# Side-chain changes at the interface between a minibinder and ClpS

## The target and its site

ClpS is an adapter protein that delivers substrates to the ATP-dependent Clp protease. The form studied here came from Mycobacteriales, and the binder was an 88-residue helical miniprotein.

Target sequence: MSSPSAPLATPDVELDVHTLSSENLPWLCIVWDDPVNLMSYVTYVFQTVLGFSKKRATELMMQVHTEGKAVVSSGEKDKVEGDVKKLHTAGLWATMQQAG

Starting binder: GEEEEEEIQERLEEFVEEFREMMYRARRAYDPGDLEDLLREMYRFHDRVVEFAENNEEYSMYYNFLDMMQNRIEYLIDEVERKLRRLR

Co-folded model of the target and the binder:
């Protein structure tokens, strides 16, 4: 009857999530290697959809090509969900997961 | 809730890894027997992806991903079937 009271009721309920460091880990947007899309198209999408320089977009595209995937965006869940949706609209394989 | 979304995301990542491995095998295999075995695996994989998509229709973000996956599996199957016909 006594054990669950304090941690359930007071600190976590009243605090914003951003004050809990482990639960506030960023979300990650991951793009996967895809045989349908040309490498130059992937680079273009990284520039236009995610705002990377051509140099950085090329590095990320090469990582996707050689390692099978790359993290291309991170941040709050809603931001990353938006990035994933934009990448899907552009025809790229993307998923998201929380860092950790 | 949040745990269910995590499980879906893990499953999608597993599908991508399986597809990538099948694509690699399809492009390196030239023995008709190996290609026939691969085709059976690809049809079973396609069925699993279709079933997963049907069970999760309510998650619109994943619908586009799963639709793209189904189409890519179908293209790979067609590629392997054409390769088999050339080897006969």
């Amino acid at each position: 009857m006594s054990s669950p009271s304090a941690p359930l009721a007071t600190p976590d309920v009243e605090l914003d999530v951003h004050t809990l460091s482990s639960e506030n880990l960023p979300w990650l947007c991951i793009v996967w290697d895809d045989p349908v899309n040309l490498m130059s198209y992937v680079t273009y999408v990284f520039q236009t959809v995610l705002g990377f320089s051509k140099k950085r977009a090329t590095e990320l595209m090469m990582q996707v090509h050689t390692e099978g995937k790359a993290v291309v965006s991170s941040g709050e869940k809603d931001k990353v969900e938006g990035d994933v949706k934009k990448l899907h609209t552009a025809g790229l394989w993307a998923t998201m997961q929380q860092a950790g | 809730g949040e745990e269910e979304e995590e499980e879906i995301q893990e499953r999608l990542e597993e599908f991508v890894e399986e597809f990538r491995e099948m694509m690699y095998r399809a492009r390196r295999a030239y023995d008709p027997g190996d290609l026939e075995d691969l085709l059976r695996e690809m049809y079973r994989f396609h069925d699993r992806v279709v079933e997963f998509a049907e069970n999760n229709e309510e998650y619109s973000m994943y619908y586009n991903f799963l639709d793209m996956m189904q189409n890519r599996i179908e293209y790979l199957i067609d590629e392997v079937e054409r390769k088999l016909r050339r080897l006969r």

The site centred on the ClpS strand residues Trp32 and Trp93. It was flanked by the loop from Asp33 to Asn37, a helix bearing Val84, Lys85 and His88, and the strand continuing through Thr95, Met96 and Gln97. The binder presented its first and third helices to this surface.

All structures and outcomes below were computational predictions, and none was measured in a laboratory. Each trial was built on the running best and compared with it.

## The Trp93 surface and the Asp33 loop

In the first trial, V16A+M68E ranked worse than the starting design. Binder Val16, in helix 1, had rested on ClpS Trp32 and Trp93, while Met68, in helix 3, had lain across His88, Gly91, Leu92 and Trp93. The variant could not be placed with confidence. Burying a carboxylate on this largely nonpolar surface was a plausible cost, although the changes were not separated.

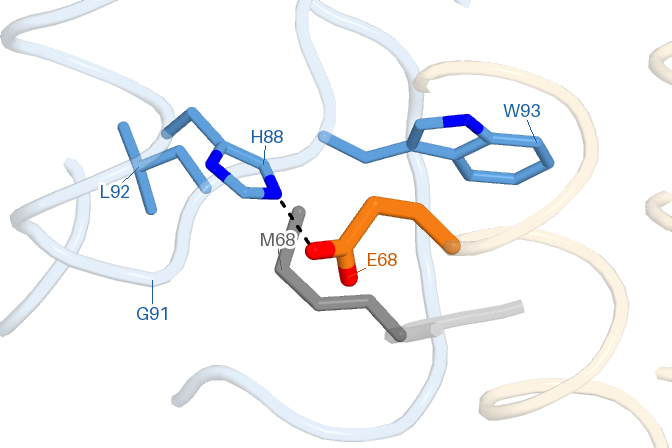
M68E is shown beside ClpS His88, Gly91, Leu92 and Trp93, with the old side chain in gray, the new one in orange and target residues in blue. Here and below, any dashes link polar atoms that lie close in one sampled model; some don't hold up in repeat predictions, and the text doesn't count them.

R20W, in helix 1, was predicted to boost binding and became the running best. The arginine had touched only ClpS Gly68, whereas the tryptophan packed along Asp33, Asp34 and Pro35 and hydrogen-bonded to the Asp33 backbone. An indole offers both a broad face and a hydrogen-bond donor, which probably suited this loop. Binder Leu12 and Glu13 also gained interactions with ClpS Thr95.

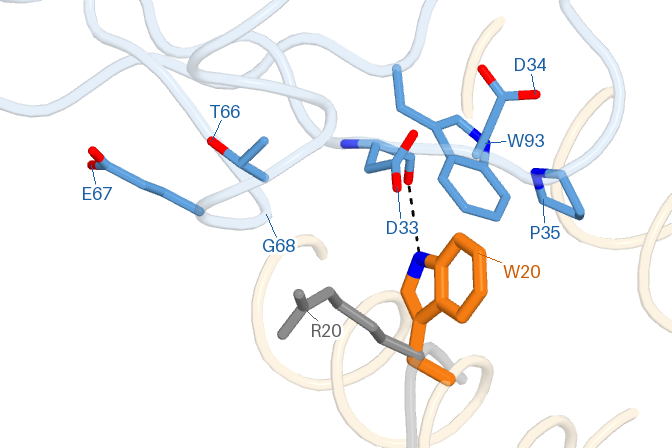
R20W is shown with ClpS Asp33, Asp34, Pro35 and Gly68.

R72F, in helix 3, scored below the new running best. Arg72 had formed a salt bridge with ClpS Asp34 and packed against Val36 and Trp93. Phenylalanine kept that packing and extended it to Asp34 and Pro35, but in this setting the extra coverage apparently did not repay the lost charge pair.

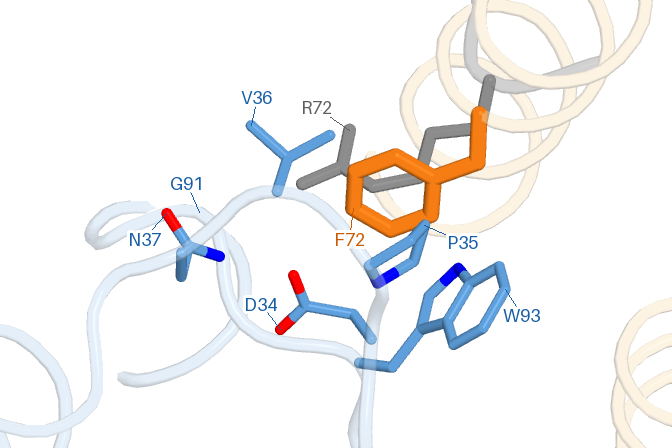
R72F is shown with ClpS Asp34, Pro35, Val36 and Trp93.

## The His88 helix

M61W was predicted to be deleterious. Binder Met61, in helix 3, had lain against ClpS Glu81, Val84 and Lys85, with its backbone hydrogen-bonded to His88. Tryptophan packed on Val84, Lys85 and His88, but lost Glu81 and the hydrogen bond. The rigid ring may have been too bulky to settle against this helix.

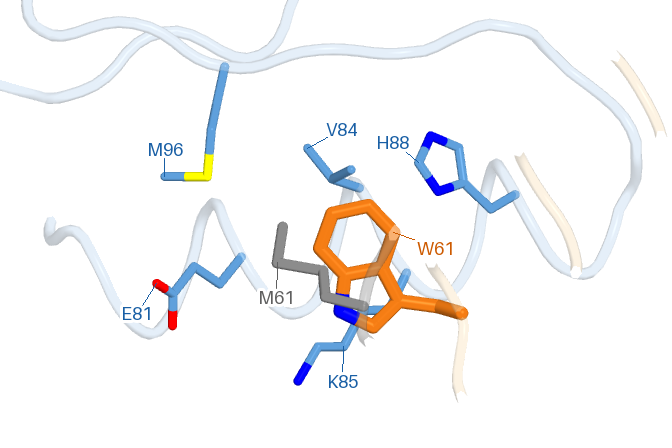
M61W is shown with ClpS Glu81, Val84, Lys85 and His88.

Q9F+M61Y ranked worse. In helix 1, Gln9 had packed on ClpS Thr95 and Met96 and bonded to the Met96 backbone. Phe9 instead reached Glu81, Val84 and Lys85, formerly covered by Met61, while Tyr61 hydrogen-bonded to His88 and the Lys85 backbone. The binder shifted, and its Glu5 lost a salt bridge with ClpS Lys77, suggesting that the rings fitted only by displacing the interface.

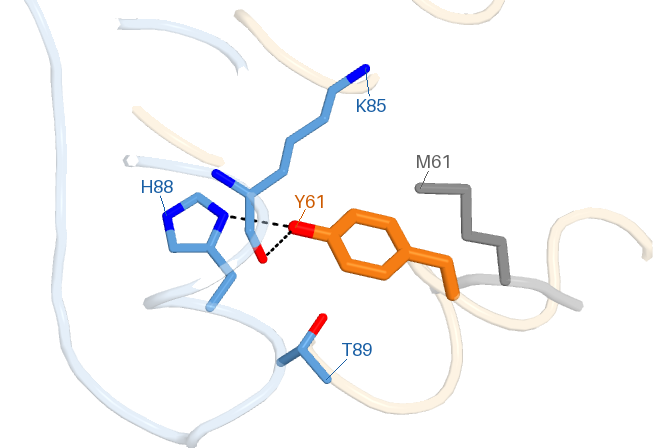
M61Y is shown with ClpS Lys85, His88 and Thr89, with the old binder laid onto the new pose.

## The Thr95 strand and the neighbouring loop

Predicted affinity rose with L12A+Y75V, and both changes were carried forward. Leu12, in helix 1, had packed on ClpS Thr95, which alanine only grazed. Position 75, in helix 3, had no consistent target contact before or after. Elsewhere, binder Glu13 gained a hydrogen bond to ClpS Gln97, Tyr62 met His88 and Arg72 met Pro35, although Gln9 lost its bond to Met96. Smaller side chains may have let the helices settle differently.

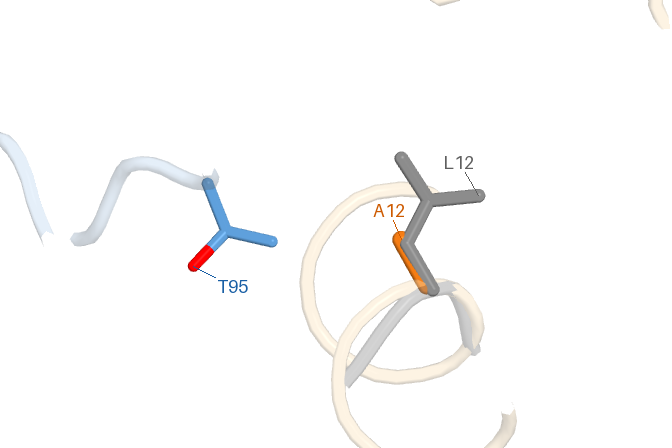
L12A is shown beside ClpS Thr95.

E13Q, in helix 1, was predicted to diminish binding sharply. Like the glutamate, glutamine touched ClpS Trp32 and hydrogen-bonded to Thr95 and Gln97, though it no longer packed on Thr95. Farther away, the Glu5 salt bridge and the bond from binder Trp20 to ClpS Asp33 disappeared. A carboxylate may have anchored the helix better than a neutral amide, but the local contacts hardly explained so large a penalty.

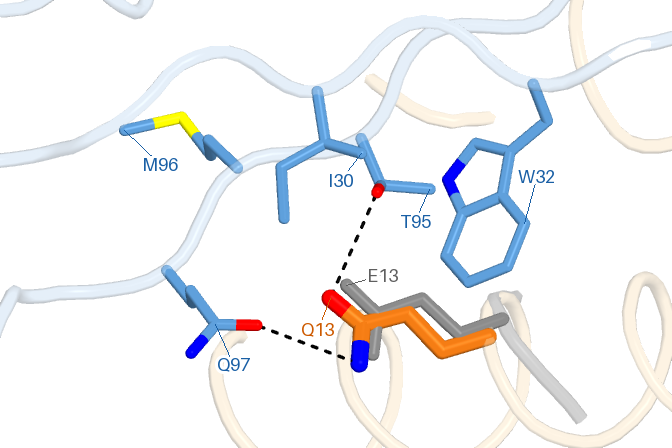
E13Q is shown with ClpS Trp32, Thr95 and Gln97.

R72F, tried on the updated running best, ranked far worse. Arg72 had been pairing with ClpS Asp34 while packing on Pro35, Val36 and Trp93, and its replacement left no reliable binding arrangement. This version of the binder seemed to depend heavily on the arginine.

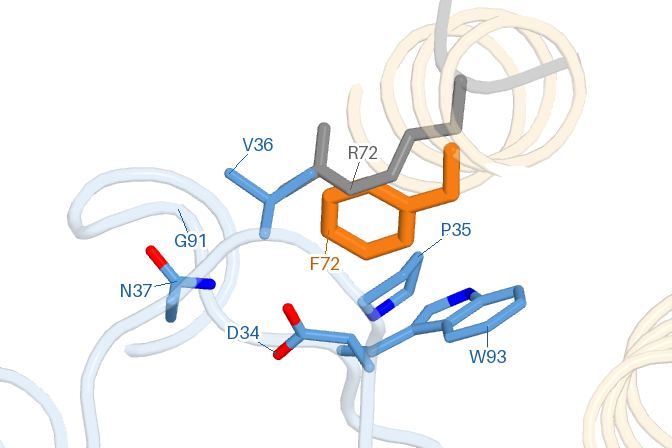
R72F is shown with ClpS Asp34, Pro35, Val36 and Trp93.

With Q9T+E13Q, predicted affinity fell. Binder Gln9 had packed on ClpS Met96, and the shorter threonine only brushed Thr95 and Met96. Gln13 retained its contacts with Trp32 and Thr95 but lost the hydrogen bond to Gln97. Either change could have loosened the hold of helix 1 on this strand.

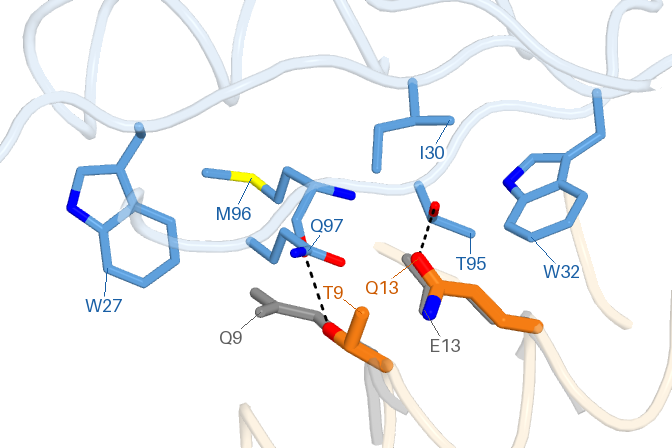
Q9T+E13Q is shown with ClpS Trp32, Thr95, Met96 and Gln97.

## The tryptophan pair and its flanks

V16A+R27Y+L76I scored far below the running best. Ala16 still touched ClpS Trp32 but no longer Trp93. Arg27 in helix 1 and Leu76 in helix 3 had made no lasting target contact, whereas Tyr27 skimmed Pro35 and Ile76 packed on it. Binder Glu17 gained a salt bridge with ClpS Lys69, while Glu13 lost its bond to Thr95. The new contacts may have come at the expense of the central fit.

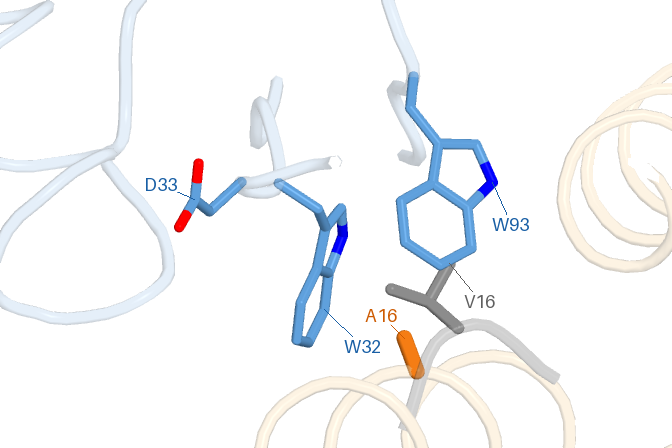
V16A is shown with ClpS Trp32, Asp33 and Trp93.

M61L+R72F+L76I, all in helix 3, was predicted to be strongly deleterious. Leu61 reproduced the contacts of methionine along the His88 helix and with ClpS Met96, and Ile76 stayed clear of the target. Phe72 kept Val36 and Trp93 but lost Pro35 and the Asp34 salt bridge, and binder Met68 slipped off Trp93. These losses pointed toward position 72 without isolating it.

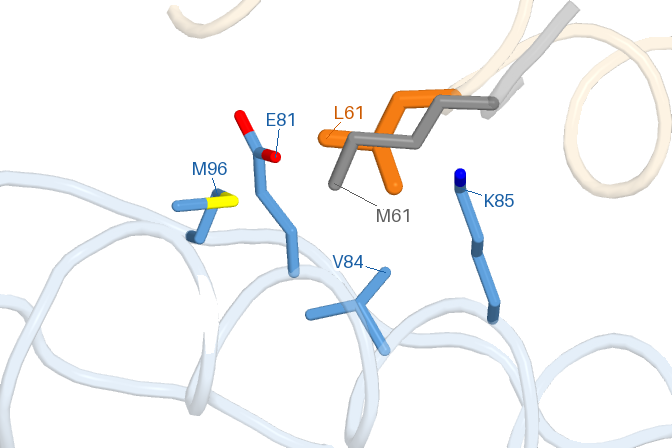
M61L is shown with ClpS Glu81, Val84, Lys85 and Met96.

M61L+R72F also ranked far worse, so the previous penalty had not required L76I. Leu61 packed on ClpS Val84, Lys85 and Met96, giving up Glu81 and the His88 bond. Phe72 covered Asp34, Pro35, Val36 and Trp93 without a salt bridge, and binder Glu13 lost its bond to Gln97. The result resembled that of R72F alone on this running best.

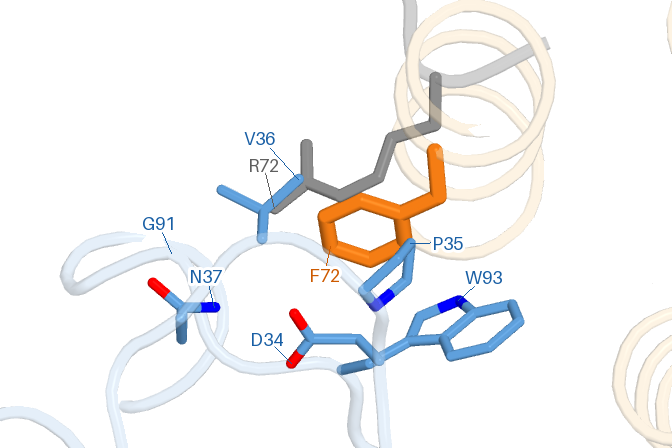
R72F is shown with ClpS Asp34, Pro35, Val36 and Trp93.

V16A+M61L+M69G ranked better and became the running best. Ala16 touched both ClpS tryptophans, as valine had, and Leu61 held Val84, Lys85 and Met96 while losing Glu81 and the His88 bond. Met69, in helix 3, had packed on Trp93, which glycine scarcely reached. Binder Glu17 gained a salt bridge with ClpS Lys69, and Glu13 traded its hydrogen bonds for packing on Gln97. Less bulk around Trp93 may have eased the fit, though no single change could be credited.

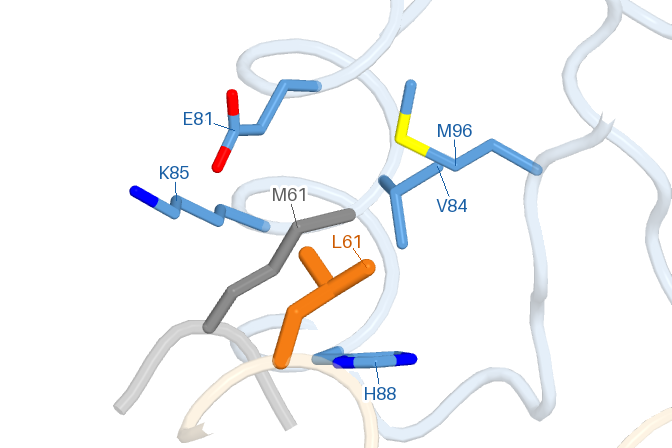
M61L is shown with ClpS Glu81, Val84, Lys85, His88 and Met96.

## The Gly91 turn, the loop and the strand

Predicted affinity fell steeply with A16V+M68I+R72D, for which no dependable pose emerged. Binder Arg72 had paired with ClpS Asp34 and bonded to the Gly91 backbone, so aspartate would have set one negative charge near another. The β-branched Ile68 may also have fitted poorly where methionine had spanned His88 to Trp93, and Val16 restored bulk beside the tryptophans.

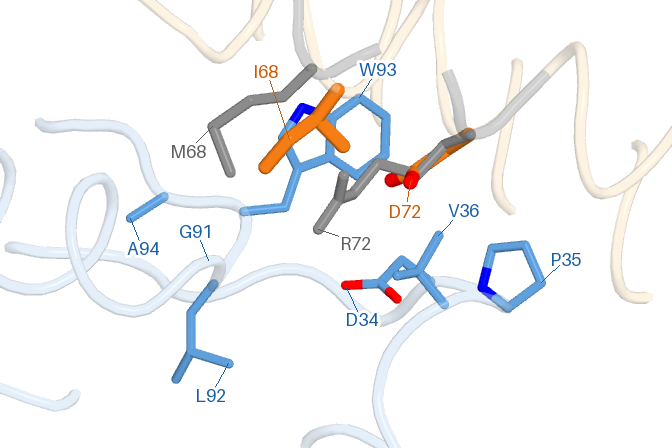
R72D and M68I are shown with ClpS Asp34, Gly91, Leu92 and Trp93, with the variant laid onto the earlier design's pose.

E13Q+M68L scored well below the running best. Gln13 hydrogen-bonded to ClpS Thr95 and Gln97 but lost the packing of glutamate on those residues and Trp32. Leu68 touched only His88, leaving Gly91, Leu92 and Trp93. Leucine is hydrophobic too, but it probably lacked the reach of methionine. E13Q had been costly alone, so either change could have contributed.

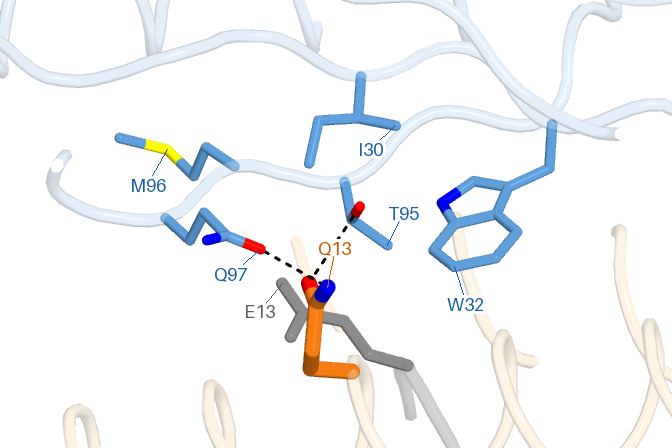
E13Q is shown with ClpS Trp32, Thr95 and Gln97.

F19M+R72T was predicted to diminish binding greatly, and the binder's position became uncertain. Phe19, in helix 1, had packed on ClpS Pro35 and Trp93, as had Arg72. The pair of changes thus removed a flat ring and a long side chain from the same patch. Threonine could offer neither a salt bridge to Asp34 nor much surface in its place.

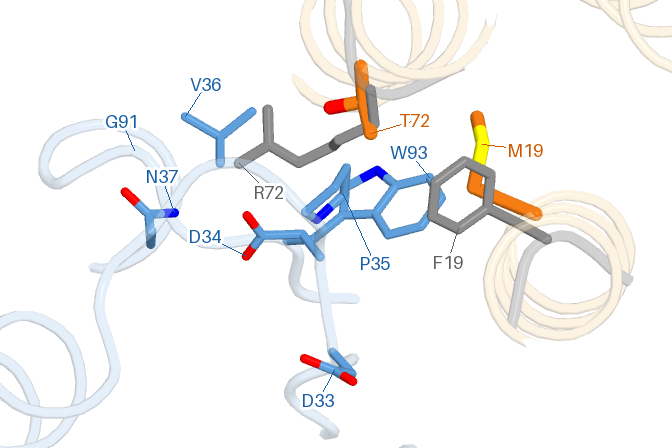
F19M+R72T is shown with ClpS Asp34, Pro35, Val36 and Trp93.

R72F, now made on the binder carrying Ala16, Leu61 and Gly69, scored above the running best and replaced it. Phenylalanine preserved the packing on ClpS Asp34, Pro35, Val36 and Trp93, while giving up the salt bridge and the Gly91 hydrogen bond. Similar contacts had accompanied earlier losses, so they did not explain the reversal. This variant differed from the M61L+R72F variant only by V16A+M69G, which suggested that trimming one or both neighbours let the ring seat better.

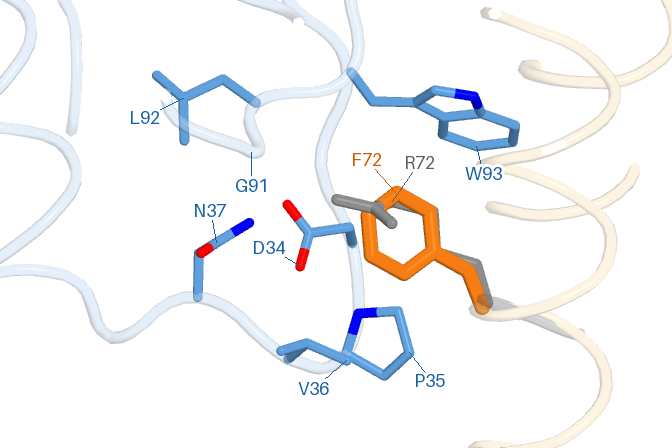
R72F is shown with ClpS Asp34, Pro35, Val36, Gly91 and Trp93.

E5S+E13H+M68I was predicted to be deleterious. Position 5, in helix 1, had no persistent target contact with either side chain. His13 kept a hydrogen bond to ClpS Thr95 but lost the one Glu13 had regained with Gln97, and Ile68 retained His88 and Gly91 but left Leu92 and Trp93. The salt bridge from binder Glu17 to ClpS Lys69 also vanished. Poorer coverage at positions 13 and 68 was a likely cause.

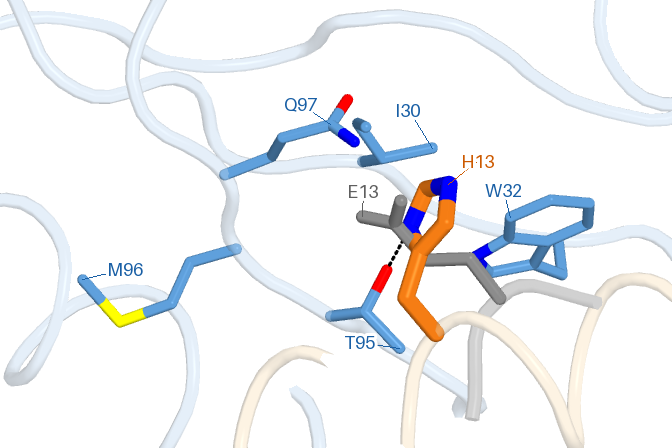
E13H is shown with ClpS Trp32, Thr95 and Gln97.

## The complete interface

The best design overall carried L12A+V16A+R20W+M61L+M69G+R72F+Y75V. It ranked far better than the starting binder, and its interface was predicted with confidence.

Final binder: GEEEEEEIQERAEEFAEEFWEMMYRARRAYDPGDLEDLLREMYRFHDRVVEFAENNEEYSLYYNFLDMGQNFIEVLIDEVERKLRRLR

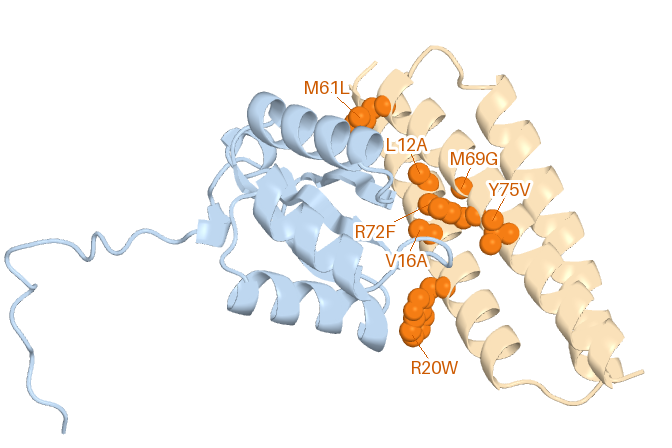
The whole final complex is shown with ClpS in pale blue, the binder in pale orange and the side chains that differ from the start as orange spheres.

The predictions favored a nonpolar cover over ClpS Trp32, Trp93 and Pro35, supplied by binder Ala16, Phe19, Met23, Phe65, Met68 and Phe72. Tryptophan was preferred to arginine at position 20, where it finally lay against ClpS Asp33, Glu67 and Gly68. Position 68 appeared to need the long, unbranched methionine, since every variant replacing it ranked worse, although each carried other changes. At position 61, methionine or leucine suited ClpS Val84, Lys85 and Met96.

At the polar rim, the predictions favored binder Glu13 beside ClpS Thr95 and Gln97. Binder Glu17 paired with ClpS Lys69, and Asn64 hydrogen-bonded to His88. Small residues at positions 12, 16, 69 and 75 were favored in the combinations that were kept. Position 72 depended on its surroundings, with arginine preferred while Val16 and Met69 were present and phenylalanine once they had been trimmed.

The predictions argued against large aromatic rings at position 61, glutamine at 13 and, less directly, charged or branched residues at 68 and short polar residues at 72. They also suggested that a side chain's value depended on the space its neighbours left for it.